# Editing a minibinder against a DUF1579 domain-containing protein

The target is a DUF1579 domain-containing protein from Cyanophyceae: MVAQAAGHTFFIDAGDWAAEGSLCLPNQSQQKVSGRILVSWTSDDWFTMAAKFIFPDQLEPQSPLTLQYRGKLAYGESHYTLVLQHSQWGRVEGVGWVGEKSITKRFWVLGDPAKRGGTETYWQLNPNQYAMTIVYTAGTKNLSLMEATLTRRTP

The starting binder has 72 residues: MTEEERRAAERDARVILKNLAVLEEFPGEDLEKDIAGILALFTPKEREFFSAEYGKTAEEIRENIREYRRSQ

Backbone model:
Amino acid sequence: MVAQAAGHTFFIDAGDWAAEGSLCLPNQSQQKVSGRILVSWTSDDWFTMAAKFIFPDQLEPQSPLTLQYRGKLAYGESHYTLVLQHSQWGRVEGVGWVGEKSITKRFWVLGDPAKRGGTETYWQLNPNQYAMTIVYTAGTKNLSLMEATLTRRTP
Amino acid sequence: MTEEERRAAERDARVILKNLAVLEEFPGEDLEKDIAGILALFTPKEREFFSAEYGKTAEEIRENIREYRRSQ
């Protein structure tokens, strides 16, 4: 079933997205980021979101950043909850909100002395594209900013 | 289990396999870590169903990923 509120949500218009953008660090270094996001519905208003990002400008090979989410968004609701398996931070929890043209979420590592977490925002540009921003934080400190354009991959 | 429950479990297991297929496309991929990561988000019953459908070892699961890709 499709939510009627905003005429969008990549949770309901689930699919396969290519990501291209940049990662900004506090020392002003900017790196390219390339990635893939797959959003899929499962039973009982659950969804998965698998995301993988690589940083092709880095001189040393690194494992990709992998984010594996499972979340619950009931039909007609605009708020959702999620759990995340983060390749660097481990288990993370979060909550999200589906607005008229945007999707936001906040997430955090439970019981973490460094209070690591962050925020993701996805703004719909058109039916096939979103602007994505992810800010990673530790307490009151910004760790990094990832910005990307998400483009729906054609079948 | 009921027929409805079985069909839902089959769909959920196929979603897990699809997620793994997408994640494996990237350089430097570690399928064993990706399997562990996604299955940690599911119940023991759901994990058992996935394993019965697509295998327990990375090698078995990788073969099913290959078959999934051929059906694209």

The site lies mostly on the target's β-strands. Leu38 and Ala50 offer a nonpolar surface among polar residues such as Thr48 and Gln68, while Arg36, Lys52 and Arg70 supply positive charge.

The binder's first helix lays Val15, Asn19, Val22 and Leu23 across these strands, followed by Phe26 in a loop. Its second helix contributes Asp34 and Leu41, and its third Glu46.

All structures and binding outcomes here are computed rather than measured. Each candidate is built from and compared with the current lead, initially the starting binder.

## Arg11Thr + Phe26Ser

The predicted binding call for Arg11Thr + Phe26Ser is a loss. Thr11, in the first helix, picks up contact with target Thr42. But where Phe26 covers target Gly35, Arg36, Lys52 and Ile54, serine reaches only Lys52. The lost nonpolar coverage probably outweighs the new contact.

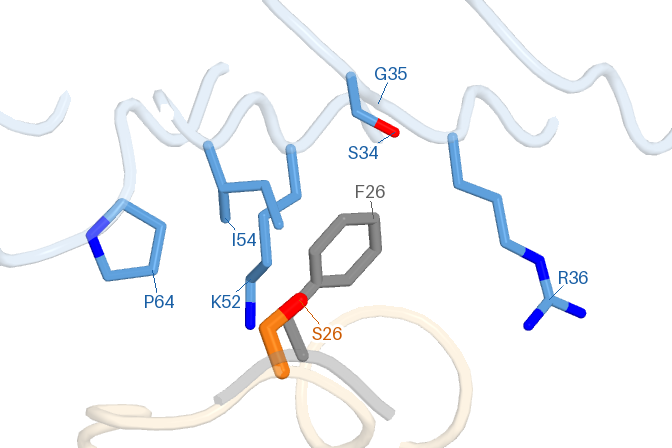
Phe26Ser, with the old side chain in gray, the new one in orange, and target residues including Arg36, Lys52 and Ile54 in blue. These views use one predicted model apiece and draw its polar contacts as dashes; some don't hold up in repeat predictions, and the text doesn't count them.

## Asn19Gln + Leu23Ala

Set against the current lead, Asn19Gln + Leu23Ala is predicted to bind worse. Gln19 keeps asparagine's hydrogen bond to target Thr48 and adds one to the Leu38 backbone. Leu23, however, rests against target Ala50, Lys52, Thr66 and Gln68, and alanine retains only Lys52, likely leaving a gap.

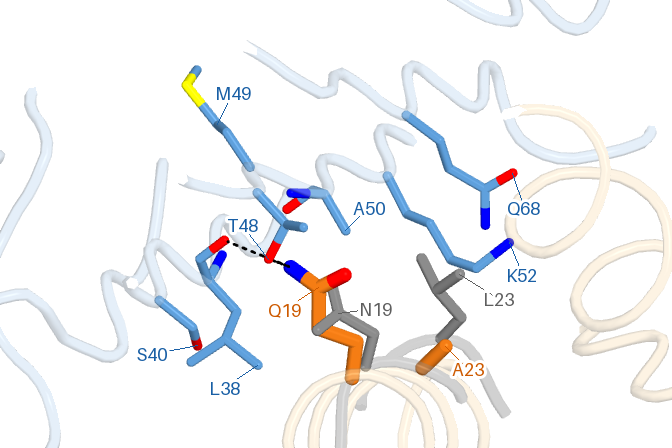
Asn19Gln + Leu23Ala beside target Leu38, Thr48, Ala50 and Lys52.

## Leu23Met + Gly37Val

So here's the deal with Leu23Met + Gly37Val: it is expected to bind far worse. Met23 gains target Ala51 but gives up Thr66 and Gln68. In the second helix, Val37 presses against target Gln68 and Gln85, which glycine only grazes. The added bulk may shift the binder, since some first-helix contacts also disappear.

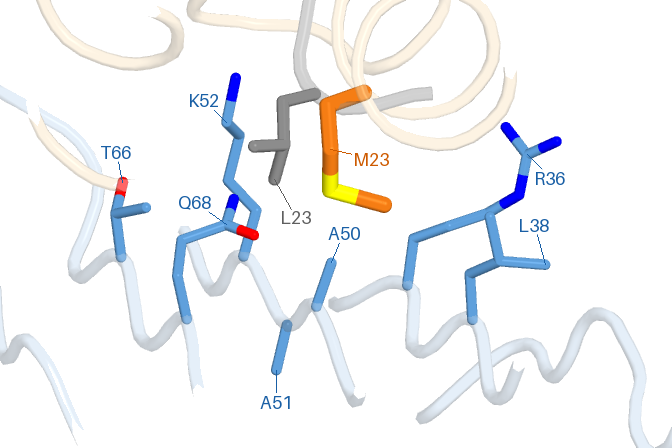
Leu23Met among target Ala50, Ala51, Lys52, Thr66 and Gln68.

## Val22Leu + Phe26Leu

Here is the binder carrying Val22Leu + Phe26Leu, which outperforms the current lead in predicted binding. Leu22 keeps valine's contacts with target Arg36 and Leu38 and extends to Ile37 and Ala50. Leu26 lets go of target Ile54 but makes a backbone hydrogen bond to Lys52. Binder Glu25 gains a salt bridge to target Arg153, while binder Glu29 loses its bridge to Lys52.

Fuller nonpolar packing at position 22 is a plausible explanation, though either edit could contribute. Both are carried forward.

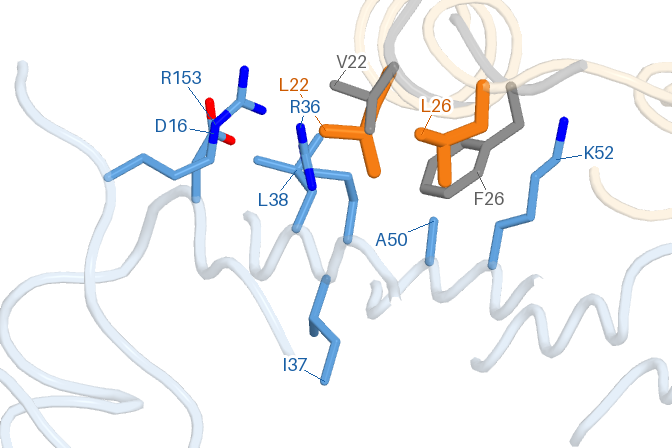
Val22Leu + Phe26Leu with target Arg36, Ile37, Leu38, Ala50 and Lys52.

## Glu25Gln + Gly37Val

For modelled binding, Glu25Gln + Gly37Val is very harmful. No reliable bound arrangement emerges, so new contacts cannot explain why. Glutamine removes the charge that pairs with target Arg153, and valine may crowd target Gln68 and Gln85.

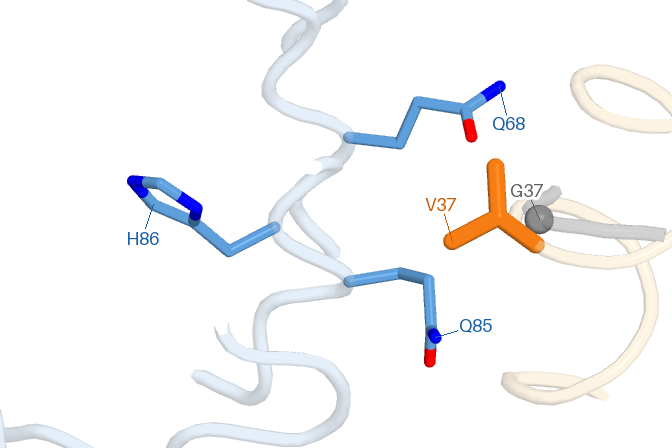
Gly37Val overlaid on the earlier design's pose, near target Gln68, Gln85 and His86.

## Leu23Val + Glu25Lys

The computed binding call for Leu23Val + Glu25Lys is a large loss, and the binder's placement is uncertain. Valine may be too short to reproduce Leu23's broad packing, while lysine replaces target Arg153's salt-bridge partner with a like charge.

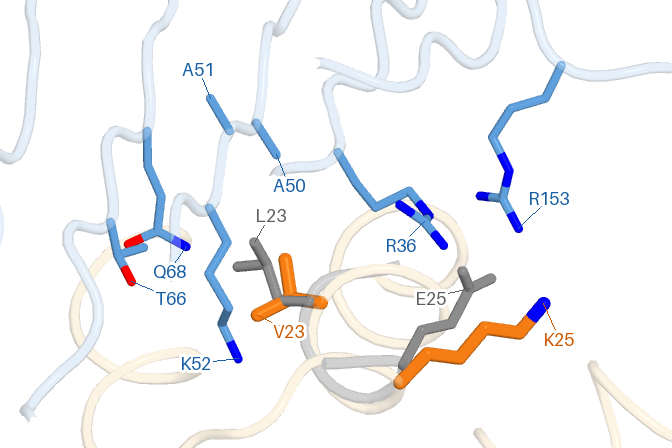
Leu23Val + Glu25Lys overlaid on the earlier design's pose, with target Arg36, Lys52, Gln68 and Arg153.

## Asn19Tyr + Leu26Met

Compared with the current lead, Asn19Tyr + Leu26Met has far worse predicted binding. There is no trustworthy complex to inspect. Tyrosine may be too large for asparagine's place over target Thr48 and Ala50, and flexible methionine may not preserve Leu26's fit against target Gly35, Arg36 and Lys52.

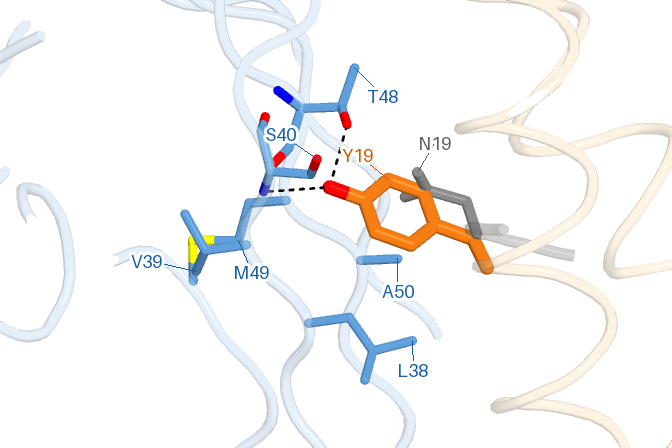
Asn19Tyr near target Leu38, Ser40, Thr48 and Ala50.

## Asn19Arg + Phe42Tyr

The story with Asn19Arg + Phe42Tyr is that it is expected to bind far worse. How it would sit is unresolved. Arginine could force a long, charged side chain into limited room near target Thr48, while tyrosine adds a hydroxyl to the loop residue that leans on target Arg70.

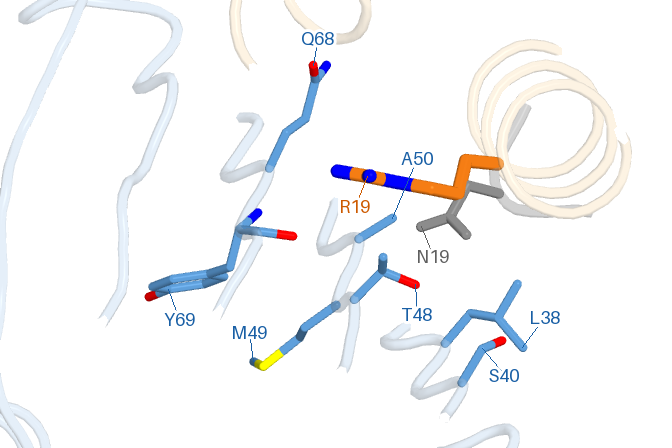
Asn19Arg with target Leu38, Thr48, Ala50 and Gln68.

## Leu26Asp + Gly28Pro

The binder carrying Leu26Asp + Gly28Pro falls far short of the current lead in predicted binding. Asp26 gives up leucine's packing and merely brushes target Lys52. Pro28 also just skims Lys52, as glycine does target Pro64. Neighboring backbone hydrogen bonds appear, but binder Leu22 and Leu23 lose nonpolar contacts, suggesting that the altered loop unsettles the first helix.

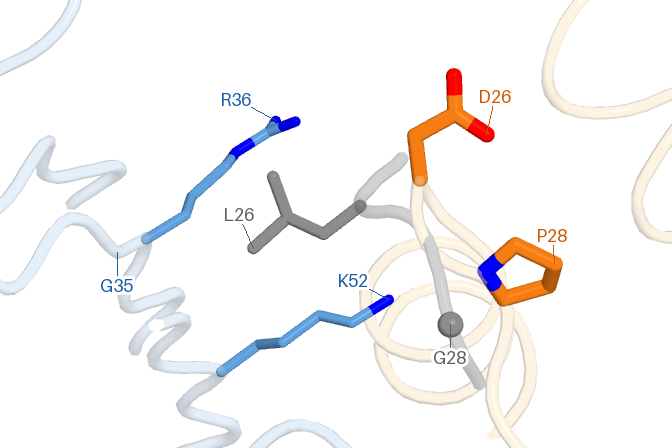
Leu26Asp + Gly28Pro beside target Gly35, Arg36 and Lys52.

## Glu25Asp + Phe42Tyr

For predicted binding, Glu25Asp + Phe42Tyr is harmful. The shorter Asp25 pairs with target Arg36 instead of Arg153, and Tyr42 rests on target Arg70 as phenylalanine does. Binder Leu22 and Leu23 both lose target Ala50, so even these conservative edits seem to loosen the central packing.

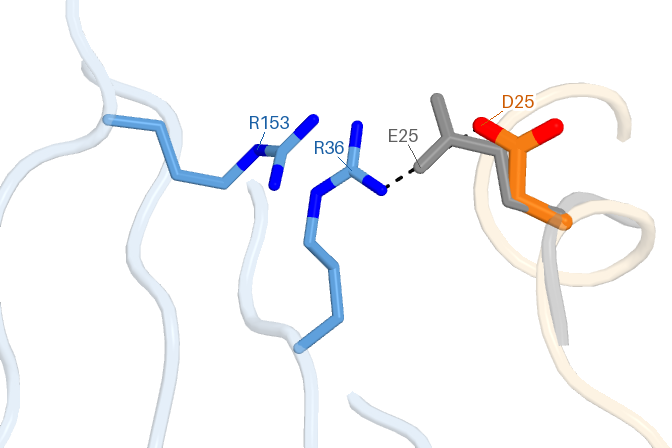
Glu25Asp with target Arg36 and Arg153.

## Leu22Arg + Leu23Gln

The modelled binding call for Leu22Arg + Leu23Gln is a large loss, with no dependable bound structure. The two leucines cover much of the site, including target Leu38 and Ala50. Charged and polar replacements would probably pay heavily to shed their water there.

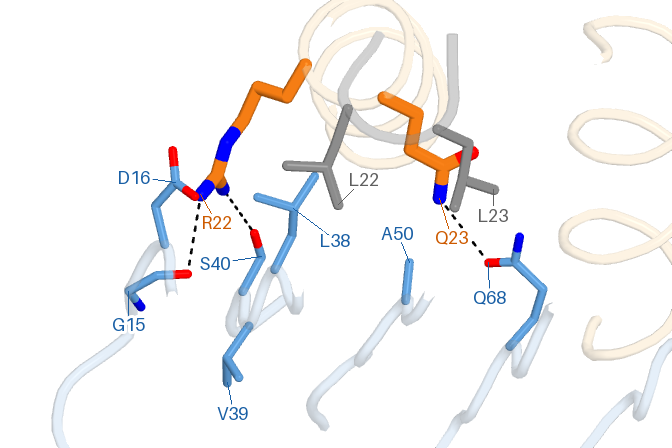
Leu22Arg + Leu23Gln near target Asp16, Leu38, Ala50 and Gln68.

## Ile38Leu + Glu46Asp

Weighed against the current lead, Ile38Leu + Glu46Asp is predicted to bind worse. In the second helix, the new leucine keeps a backbone hydrogen bond to target Gln68 and adds packing there. Asp46 loses glutamate's salt bridge to target Arg70, plausibly because it is one carbon shorter. Binder Leu26 and Leu41 also lose their backbone hydrogen bonds to the target.

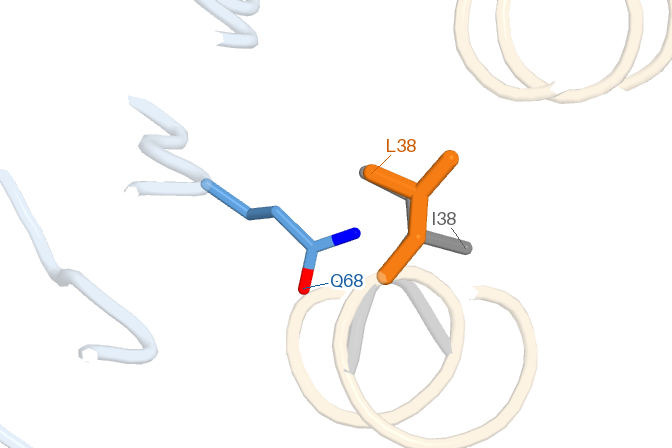
Binder edit Ile38Leu beside target Gln68.

## Asn19Ser + Ile38Gln

Here's the deal with Asn19Ser + Ile38Gln: it is expected to bind better. Ser19 gives up the hydrogen bond to target Thr48, and Gln38 the backbone bond to target Gln68. Both now make only glancing contact, while binder Leu23 gains target Ala51.

The contacts do not readily explain the gain. A smaller residue at 19 may let the helix settle, consistent with the losses for glutamine, tyrosine and arginine, but neither edit is tested alone. Both join the current lead.

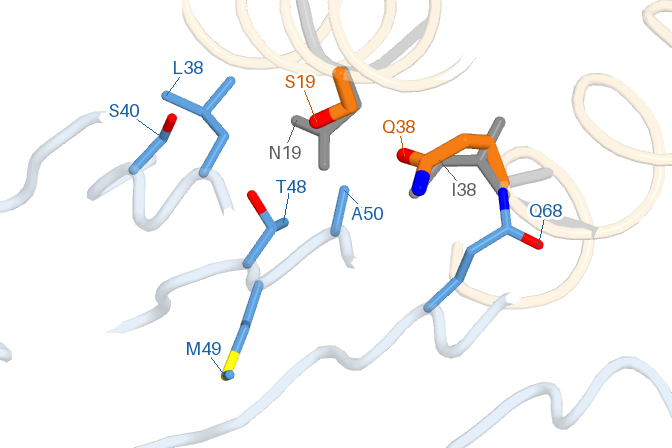
Asn19Ser + Ile38Gln with target Leu38, Thr48, Ala50 and Gln68.

## Leu22Trp + Leu26Asp

Here is the binder carrying Leu22Trp + Leu26Asp, which greatly underperforms the current lead in computed binding. Trp22 reaches more of the target than leucine and hydrogen-bonds to its Asp16. Asp26 forms salt bridges with target Arg36 and Lys52 but abandons Gly35 and Ile54, both covered by Leu26 in this lead. Binder Leu23 also loses target Ala51 and Thr66. The new polar bonds apparently cannot repay the disrupted packing.

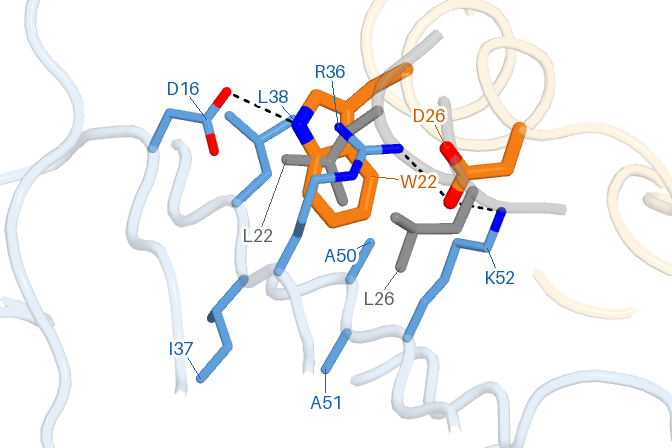
Leu22Trp + Leu26Asp among target Asp16, Arg36, Leu38 and Lys52.

## Lys18Leu + Leu22Arg

For binding, Lys18Leu + Leu22Arg is predicted to be harmful. Position 18, in the first helix, makes little contact either way. Arg22 forms a salt bridge with target Asp16, but loses leucine's packing against Arg36 and Ile37 and approaches target Arg153. Repulsion there may offset the bridge.

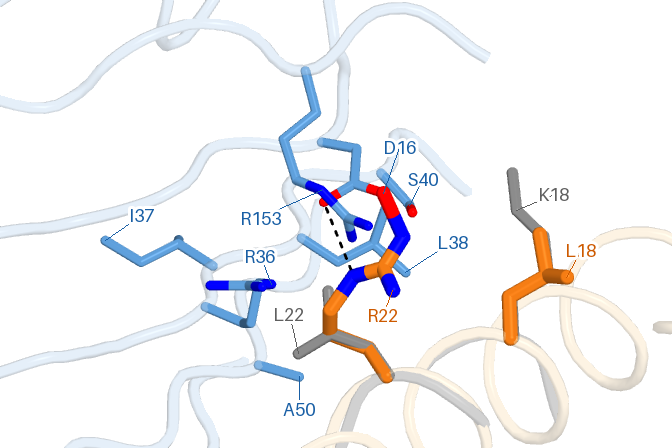
Lys18Leu + Leu22Arg with target Asp16, Leu38 and Arg153.

## Val15Ile + Leu22Phe

The predicted binding call for Val15Ile + Leu22Phe is essentially no change. Ile15 meets target Ser40, Thr42 and Thr48, just as valine does. Phe22 adds target Ala50, while binder Leu23 loses Ala51 and binder Glu25 loses both its Arg36 bridge and an unfavorable approach to target Asp16. These shifts may cancel, and the current lead stays.

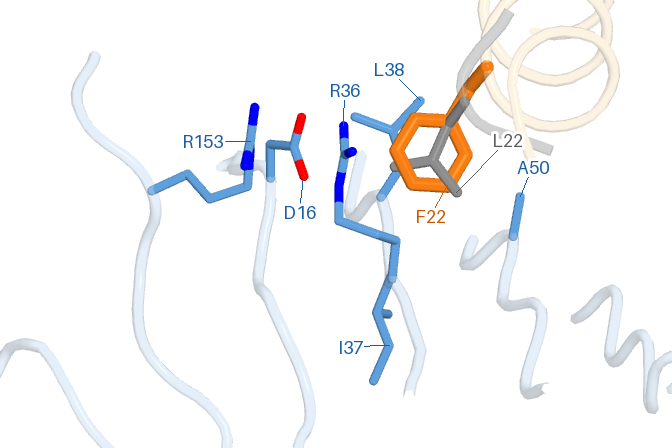
Leu22Phe beside target Arg36, Ile37, Leu38 and Ala50.

## The final design

The best design carries Asn19Ser + Val22Leu + Phe26Leu + Ile38Gln. It is predicted to bind far better than the start, with a confidently modelled interface.

Its sequence is: MTEEERRAAERDARVILKSLALLEELPGEDLEKDIAGQLALFTPKEREFFSAEYGKTAEEIRENIREYRRSQ

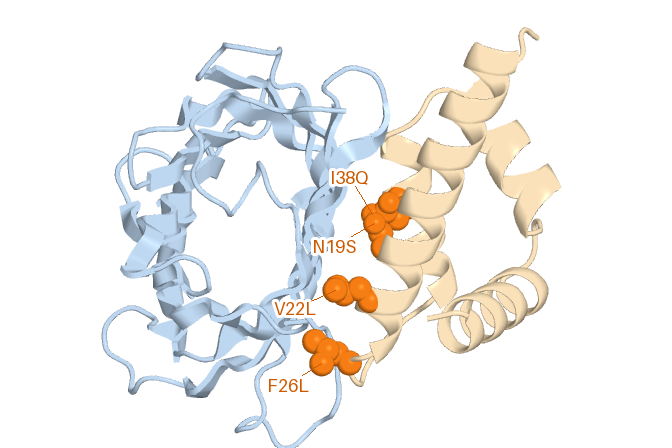
The whole final complex, with the target in pale blue, the binder in pale orange and side chains that differ from the start as orange spheres.

## What this target wants from a binder

The predictions favor a nonpolar center, with leucines at binder positions 22, 23 and 26 covering the target strands around Arg36, Leu38, Ala50 and Lys52. Binder Val15, Leu41 and Phe42 extend that packing, and isoleucine at 15 with phenylalanine at 22 is tolerated. The favored design also pairs a small serine at 19 with glutamine at 38 and keeps glycine at 37.

Around this center, the predictions favor acids that reach the target's positive charges: binder Glu25 to Arg36 and Arg153, Asp34 to Lys52, and Glu46 to Arg70. Binder Asp12 adds hydrogen bonds to target Ser43.

Because the edits come in pairs, lessons about single positions remain inferences. Still, the predictions argue against replacing Leu23, enlarging 19 or 37, placing arginine at 22 or serine or aspartate at 26, shortening Glu25 or Glu46, and removing the negative charge at 25. In these models, a new salt bridge or hydrogen bond is generally a poor trade for well-fitted nonpolar packing.